Side-chain replacements in a minibinder against a DUF222 protein

The target is a DUF222 domain-containing protein from Streptomyces.

Target sequence: MSELPPDLPRLRTLGHWLVLSLDRVRERIAEVETREAALRPVRPRPEGPGWVLSFLLEGGRPIADSIHIGDCRLAARHRRPLSRDEARRALTNGGIRACDICRPDSALGILD

Starting binder sequence: SHHLYKIFSFNDPDGNSFTIYMFKDKKGRDYFYDIFKRNGTYTIYESVDGDPDWVEVDSGLKSEKEAVAIIEMIKKELNQ

Computed backbone of the complex, before any changes:
């Protein structure tokens, strides 16, 4: 069944057909992957600004830089939203600094 | 091709945690992963290029190691 033809013209035709067939399969895989990704749940975001963990990527190695109130203009584009409990615990036990400008530590009732 | 960076890890006394991993794909896009533990199971959320909508990738996992293995597979496919 899967034996290849012996002559060059038929080998070339088969090769062309296999390339076209592979391309169709790849396109269908991409379509299915996109559909499945679109069905994945999006994590709910709280109303209001909340708190965010801000990451810095410039200069090479990425770092977790600071915690902000979520509408702070100093919070980087790359950020993870935090619940109140997460923010409070990250500031007290997580070794991450509070933004000096928006002062999430004050908003959370954490005294120096 | 690119290194998977562990950039933040936090455990609270109630046994909940989150851990942030990041890599950059071969096109320079920034992939962030939040491995979130609650009630003894782990969920992976993903944010690409600062997308504020974190999307669930997988859930019901039994360990951080399992979650990291999934993230490594995603990284490998993106950078092949």
């Amino acid at each position: 069944m899967s034996e290849l033809p012996p002559d060059l013209p038929r080998l070339r035709t088969l090769g062309h057909w296999l390339v076209l067939s592979l391309d169709r399969v790849r396109e269908r895989i991409a379509e299915v992957e996109t559909r499945e990704a679109a069905l994945r749940p999006v994590r709910p975001r709280p109303e209001g600004p909340g708190w965010v963990l801000s990451f810095l990527l410039e200069g090479g190695r990425p770092i977790a830089d600071s915690i902000h109130i979520g509408d702070c203009r100093l919070a980087a584009r790359h950020r993870r939203p935090l619940s109140r409990d997460e923010a409070r615990r990250a500031l007290t036990n997580g070794g991450i600094r509070a933004c000096d400008i928006c002062r999430p530590d004050s908003a959370l009732g954490i005294l120096d | 091709s690119h290194h998977l960076y562990k950039i933040f890890s936090f455990n609270d006394p109630d046994g909940n945690s989150f851990t942030i991993y990041m890599f950059k794909d071969k096109k320079g896009r920034d992939y962030f992963y939040d491995i979130f533990k609650r009630n003894g199971t782990y969920t992976i959320y993903e944010s690409v290029d600062g997308d504020p909508d974190w999307v669930e990738v997988d859930s019901g996992l039994k360990s951080e190691k399992e979650a990291v293995a999934i993230i490594e597979m995603i990284k490998k496919e993106l950078n092949q």

Every structure and binding outcome here is a computed prediction rather than a measurement.

The first step changes binder phenylalanine 36 to glutamate. The ring, on strand 3, only grazes target Arg43, Arg80 and Glu86. The replacement is predicted to boost binding greatly, and this variant becomes the baseline. Glu36 forms a salt bridge with target Arg80, which probably outweighs the repulsion from nearby target Glu86.

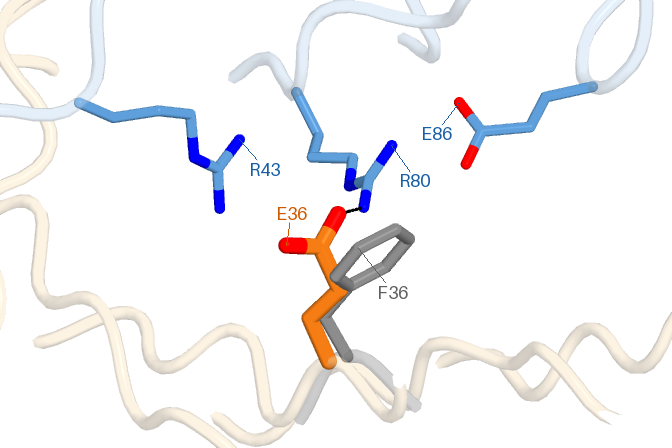
Phenylalanine 36 (gray) to glutamate (orange), with target Arg43, Arg80 and Glu86 in blue. Each close-up shows one of several predicted models, with close polar atoms joined by dashes; the text follows the consensus of the predictions, so the two can differ.

Step two changes two loop residues, glycine 50 to histidine and aspartate 53 to tyrosine. Gly50 brushes target Arg77 and His78, while Asp53 lies against target Val42 and pairs with Arg45. The result is computed to be strongly unfavorable, so the baseline stays. His50 meets target Arg77, and Tyr53 trades the salt bridge for a hydrogen bond. Binder Asp49, Pro52 and Trp54 all lose contacts, suggesting a disturbance across the loop.

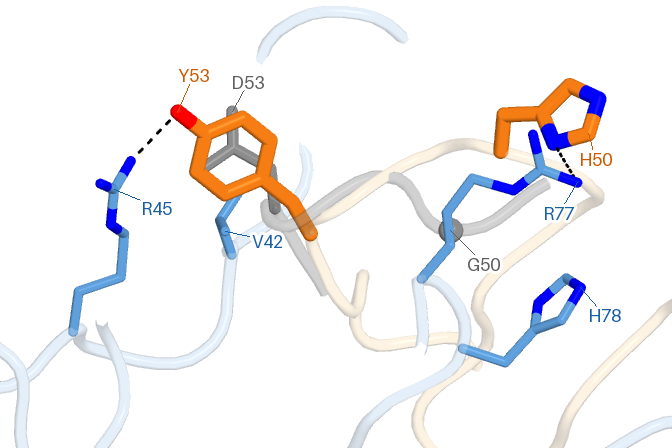
Glycine 50 to histidine and aspartate 53 to tyrosine, near target Val42, Arg45 and Arg77.

Step three changes proline 13 to tyrosine and phenylalanine 18 to glutamine. Pro13, in a loop, touches target Arg89, and Phe18, on strand 2, rests against target Arg80, Leu82 and Glu86. The pair is predicted to diminish binding sharply and is dropped. The variant cannot be placed reliably, so its contacts are unknown. Loss of the ring's packing is one possible cause.

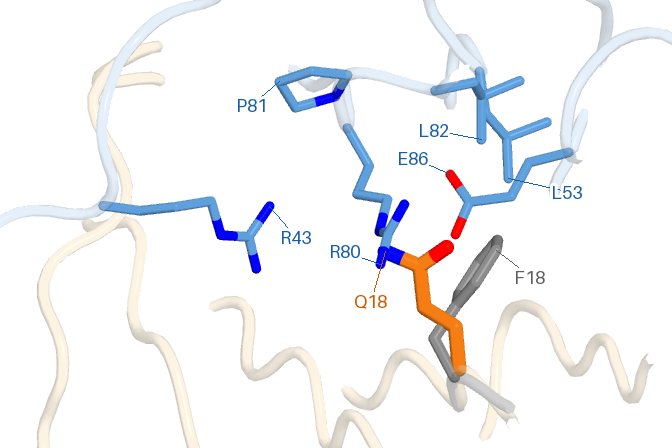
Phenylalanine 18 to glutamine, laid onto the baseline pose near target Leu53, Arg80 and Leu82.

Step four changes aspartate 34 to glutamate and aspartate 53 to glycine. Asp34, on strand 3, forms salt bridges with target Arg43 and Arg80, as Asp53 does with target Arg45. This is computed to be highly unfavorable and is not kept. Glu34 retains its bridges but loses packing against target Arg80, and binder Glu36 loses its bridge to that arginine. Gly53 gives up target Arg45. Either broken charge pair could contribute.

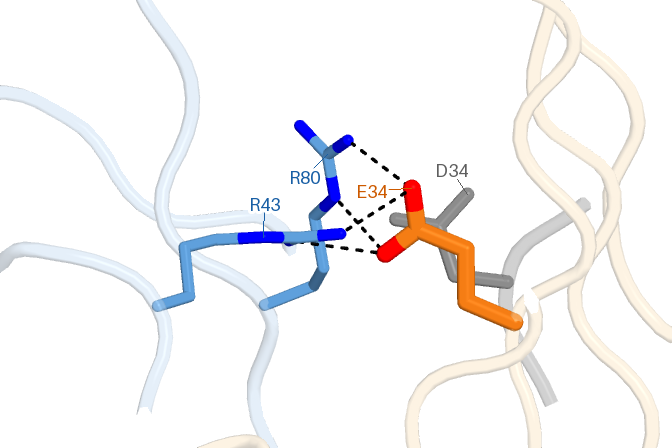
Aspartate 34 to glutamate, beside target Arg43 and Arg80.

Step five changes phenylalanine 10 to leucine on strand 1 and valine 55 to arginine on strand 5. Phe10 contacts target Glu86 and Arg89, and Val55 contacts target Arg40. Together they are predicted to boost binding, and both enter the baseline. Leu10 keeps the old contacts and adds target Ala90. Arg55 hydrogen-bonds to the target backbone at Ala38 and Arg40 and touches Val42. A closer fit to the target helix or the added hydrogen bonds may be responsible.

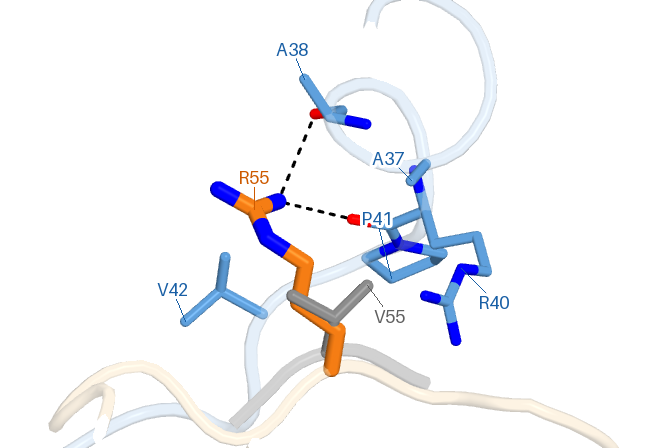
Valine 55 to arginine, near target Ala38, Arg40 and Val42.

Step six changes tryptophan 54 to glutamate and glutamate 56 to glutamine. Trp54, in a loop, nestles against target Arg43, Arg80 and Pro81 and hydrogen-bonds to the backbone of Arg43 and Arg79. Glu56, on strand 5, pairs backbone to backbone with target Pro41. The combination is computed to be very unfavorable and is discarded. No dependable model of the complex emerges, though removing the large indole is a plausible cause.

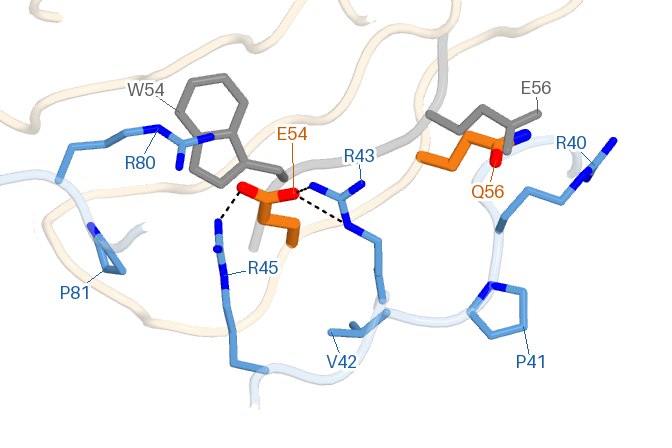
Tryptophan 54 to glutamate and glutamate 56 to glutamine, near target Pro41, Arg43 and Arg80.

Step seven changes phenylalanine 32 to methionine and glutamate 56 to proline. Phe32, on strand 3, sits against target Phe55 and His78, and Glu56 has its backbone bond to target Pro41. The effect is computed to be about neutral, and the baseline stands. Met32 adds target Leu57. Pro56, having no amide hydrogen, loses the bond but still touches target Pro41. That bond may be dispensable, or offset by gains such as a new bridge from binder Glu36 to target Arg43.

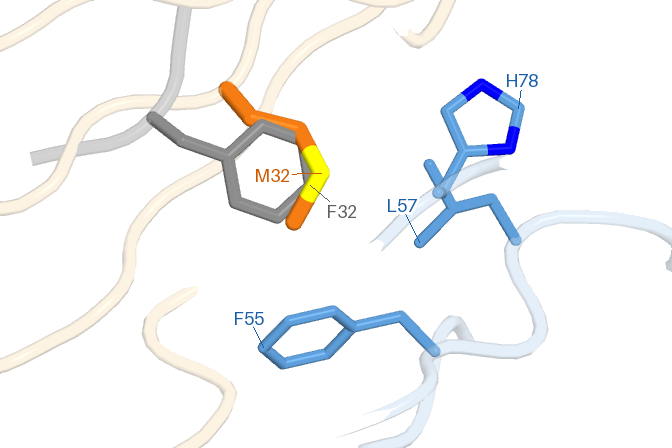
Phenylalanine 32 to methionine, with target Phe55, Leu57 and His78.

Step eight combines proline 13 to tyrosine with phenylalanine 18 to glutamate. Pro13 leans on target Arg89, and Phe18 on target Leu53, Arg80, Leu82 and Glu86. These replacements are predicted to diminish binding severely, and neither is kept. The variant's position is too uncertain to give contacts. A carboxylate would probably sit poorly among leucines and a glutamate, but Tyr13 may share the blame.

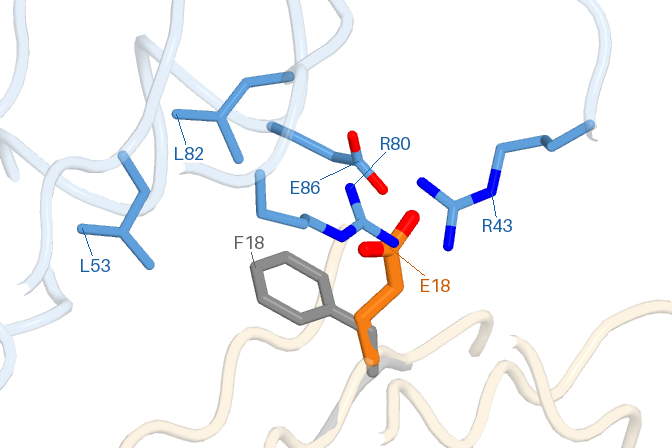
Phenylalanine 18 to glutamate, laid onto the baseline pose near target Leu53, Leu82 and Glu86.

Step nine changes tyrosine 5 to tryptophan and aspartate 49 to glutamate. Tyr5, on strand 1, covers target Arg61 and Pro62, and loop residue Asp49 makes a backbone hydrogen bond to target Arg77. Predicted binding hardly moves, so the baseline is retained. Trp5 covers the same residues, and Glu49 keeps the bond while adding a salt bridge to target Arg77. That bridge may be too exposed to water to add much.

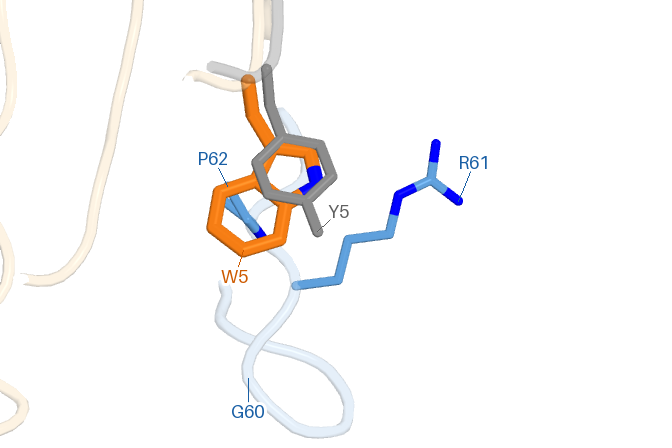
Tyrosine 5 to tryptophan, with target Gly60, Arg61 and Pro62.

Step ten makes phenylalanine 32 to methionine alone, replacing the ring that meets target Phe55 and His78. It is computed to be roughly neutral, and Phe32 stays. Met32 holds both contacts and reaches target Leu57, while binder Ile7 loses target Ala64. A flexible hydrophobic chain apparently serves as well as a ring here.

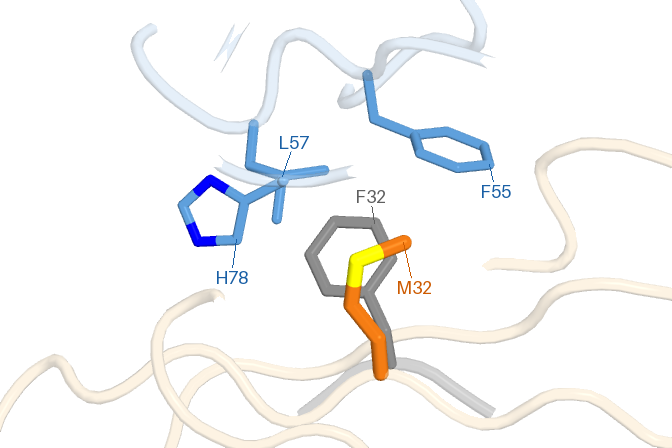
Phenylalanine 32 to methionine, beside target Phe55, Leu57 and His78.

Step eleven changes isoleucine 7 to valine and glutamate 56 to methionine. Ile7, on strand 1, contacts target Phe55, Pro62, Ile63 and Ala64, and Glu56 lies along target Pro41. The pair is computed to be favorable and joins the baseline. Val7 keeps the same partners, while Met56 preserves the bond to target Pro41 and adds a backbone hydrogen bond to Arg40. That bond may help, although neither replacement is tested alone.

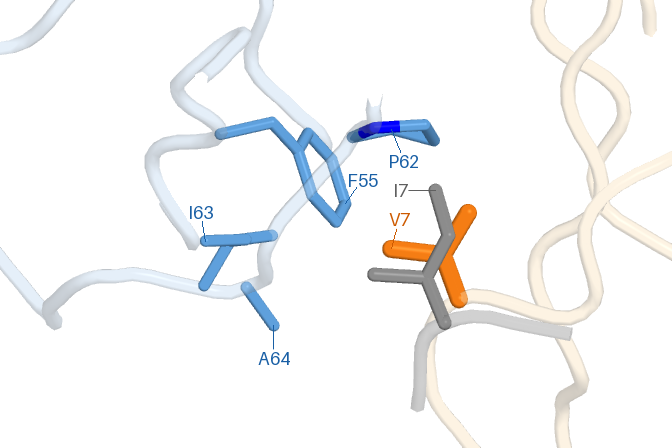
Isoleucine 7 to valine, among target Phe55, Pro62, Ile63 and Ala64.

Step twelve changes aspartate 34 to serine and aspartate 49 to proline. Asp34 bridges target Arg43 and Arg80, and the Asp49 backbone bonds to target Arg77. The variant is predicted to diminish binding greatly and is set aside. It has no trustworthy bound arrangement. Serine removes a charge and proline constrains the loop, and either could be costly.

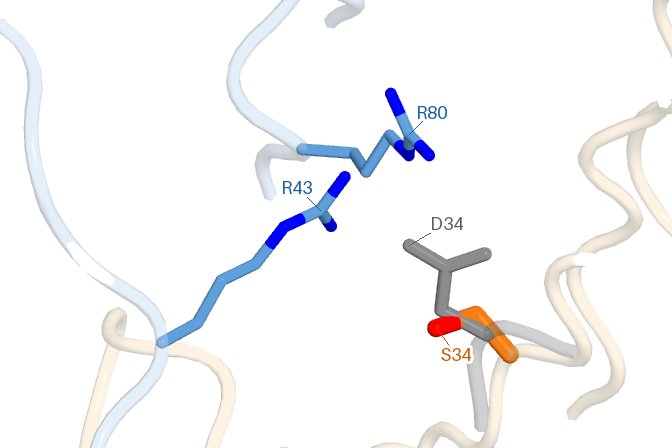
Aspartate 34 to serine, laid onto the baseline pose beside target Arg43 and Arg80.

Step thirteen makes tryptophan 54 to glutamate by itself. Trp54 lies against target Arg43 and Arg80 and bonds to the backbone of Arg43 and Arg79. The replacement is computed to be strongly unfavorable, so Trp54 remains. Glu54 keeps the backbone pairing with target Arg43 and gains a salt bridge there, but loses Arg79 and Arg80. A charge pair seems a poor substitute for the indole's broad surface and hydrogen bond.

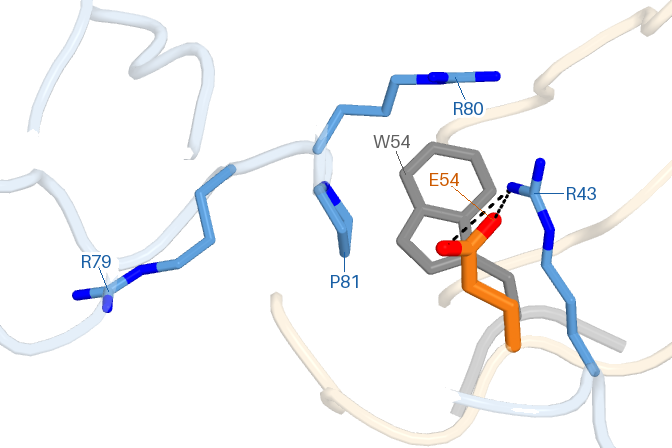
Tryptophan 54 to glutamate, with target Arg43, Arg79, Arg80 and Pro81.

Step fourteen changes proline 52 to glutamate, where the binder loop rests on target Arg45. Binding is predicted to be essentially unchanged, and Pro52 is kept. Glu52 forms a salt bridge with that arginine, perhaps worth about as much as the packing it replaces.

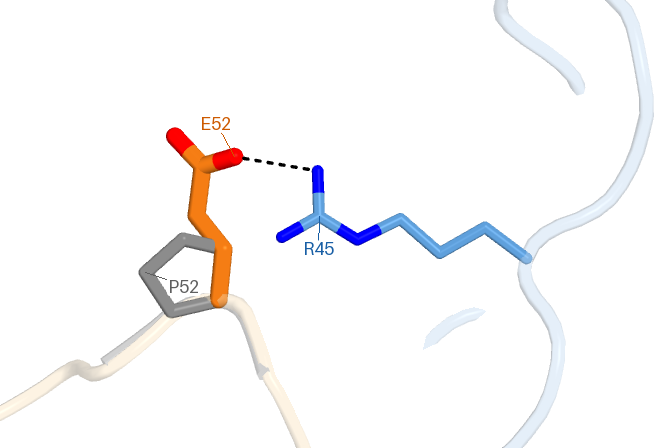
Proline 52 to glutamate, beside target Arg45.

Step fifteen changes phenylalanine 18 to aspartate and methionine 22 to isoleucine, both on strand 2. Phe18 contacts target Leu53, Arg80, Leu82 and Glu86, and Met22 contacts target Pro62. This is predicted to diminish binding and is not adopted. Ile22 keeps its partner. Asp18 bridges to target Arg80 but leaves the leucines and sits close to the like charge of Glu86, making it the likelier cause.

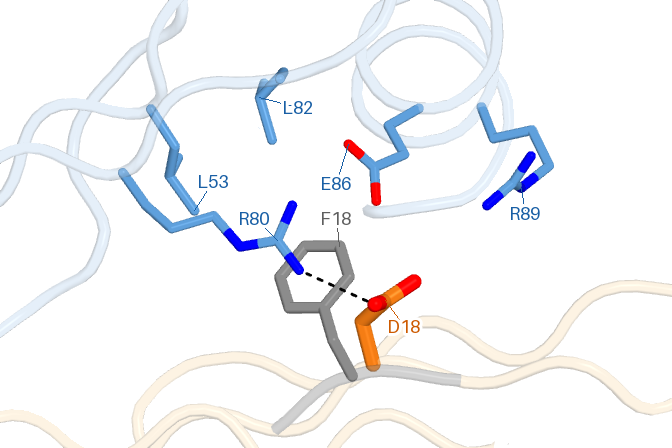
Phenylalanine 18 to aspartate, near target Leu53, Arg80, Leu82 and Glu86.

Step sixteen combines phenylalanine 32 to methionine with arginine 55 to isoleucine. Phe32 meets target Phe55 and His78, and binder Arg55 bonds to the target backbone at Ala38 and Arg40. The outcome is computed to be about even, leaving the baseline in place. Met32 keeps the ring's partners, and Ile55 touches target Arg40 and Val42 without hydrogen bonds. Those bonds therefore seem to contribute little.

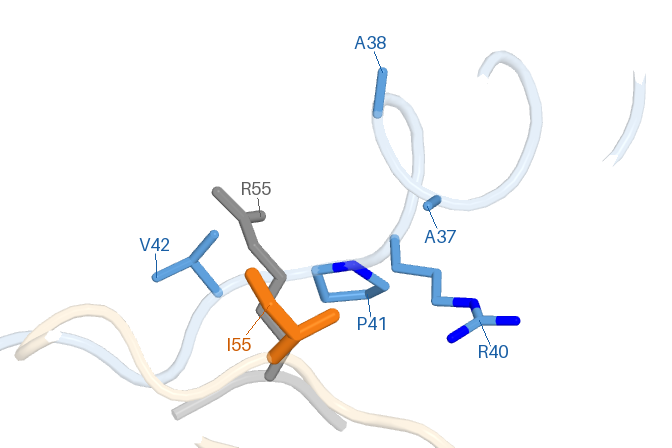
Arginine 55 to isoleucine, near target Ala38, Arg40 and Val42.

Step seventeen changes aspartate 34 to glutamine and aspartate 49 to valine. Asp34 pairs with target Arg43 and Arg80, and Asp49 bonds through its backbone to target Arg77. The pair is computed to be highly unfavorable and is rejected. Its placement is too uncertain to interpret, but losing the charge between the arginines is a reasonable explanation.

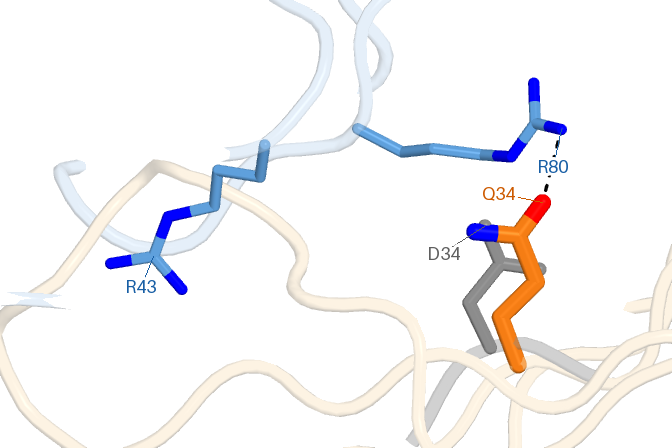
Aspartate 34 to glutamine, with target Arg43 and Arg80.

The best design overall is the baseline from step eleven, carrying Val7, Leu10, Glu36, Arg55 and Met56. It is predicted to bind far better than the start, with a confidently modelled interface.

Final binder sequence: SHHLYKVFSLNDPDGNSFTIYMFKDKKGRDYFYDIEKRNGTYTIYESVDGDPDWRMVDSGLKSEKEAVAIIEMIKKELNQ

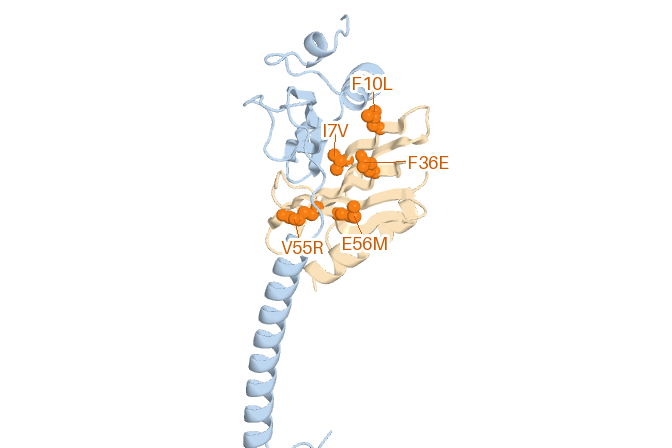
The final complex, with the target pale blue, the binder pale orange and side chains that differ from the start as orange spheres.

The predictions favor a binder that meets this target's arginines with well-placed acids and large rings. Glutamate at binder position 36, facing target Arg80, and tryptophan at 54, against target Arg43 and Arg80, have the clearest support because each is tested by a single replacement. Paired replacements also point to keeping binder Asp34 between those arginines, Asp53 beside target Arg45, and Phe18 against target Leu53 and Leu82.

Around this core, the predictions favor the combination of hydrophobic Val7, Leu10 and Met56 on the binder. They tolerate tyrosine or tryptophan at position 5, phenylalanine or methionine at 32, either acid at 49, proline or glutamate at 52, and arginine or isoleucine at 55. They argue against lengthening or neutralizing Asp34, removing the charge at 53, and trading the rings at 18 or 54 for acids, even when the trade creates a salt bridge.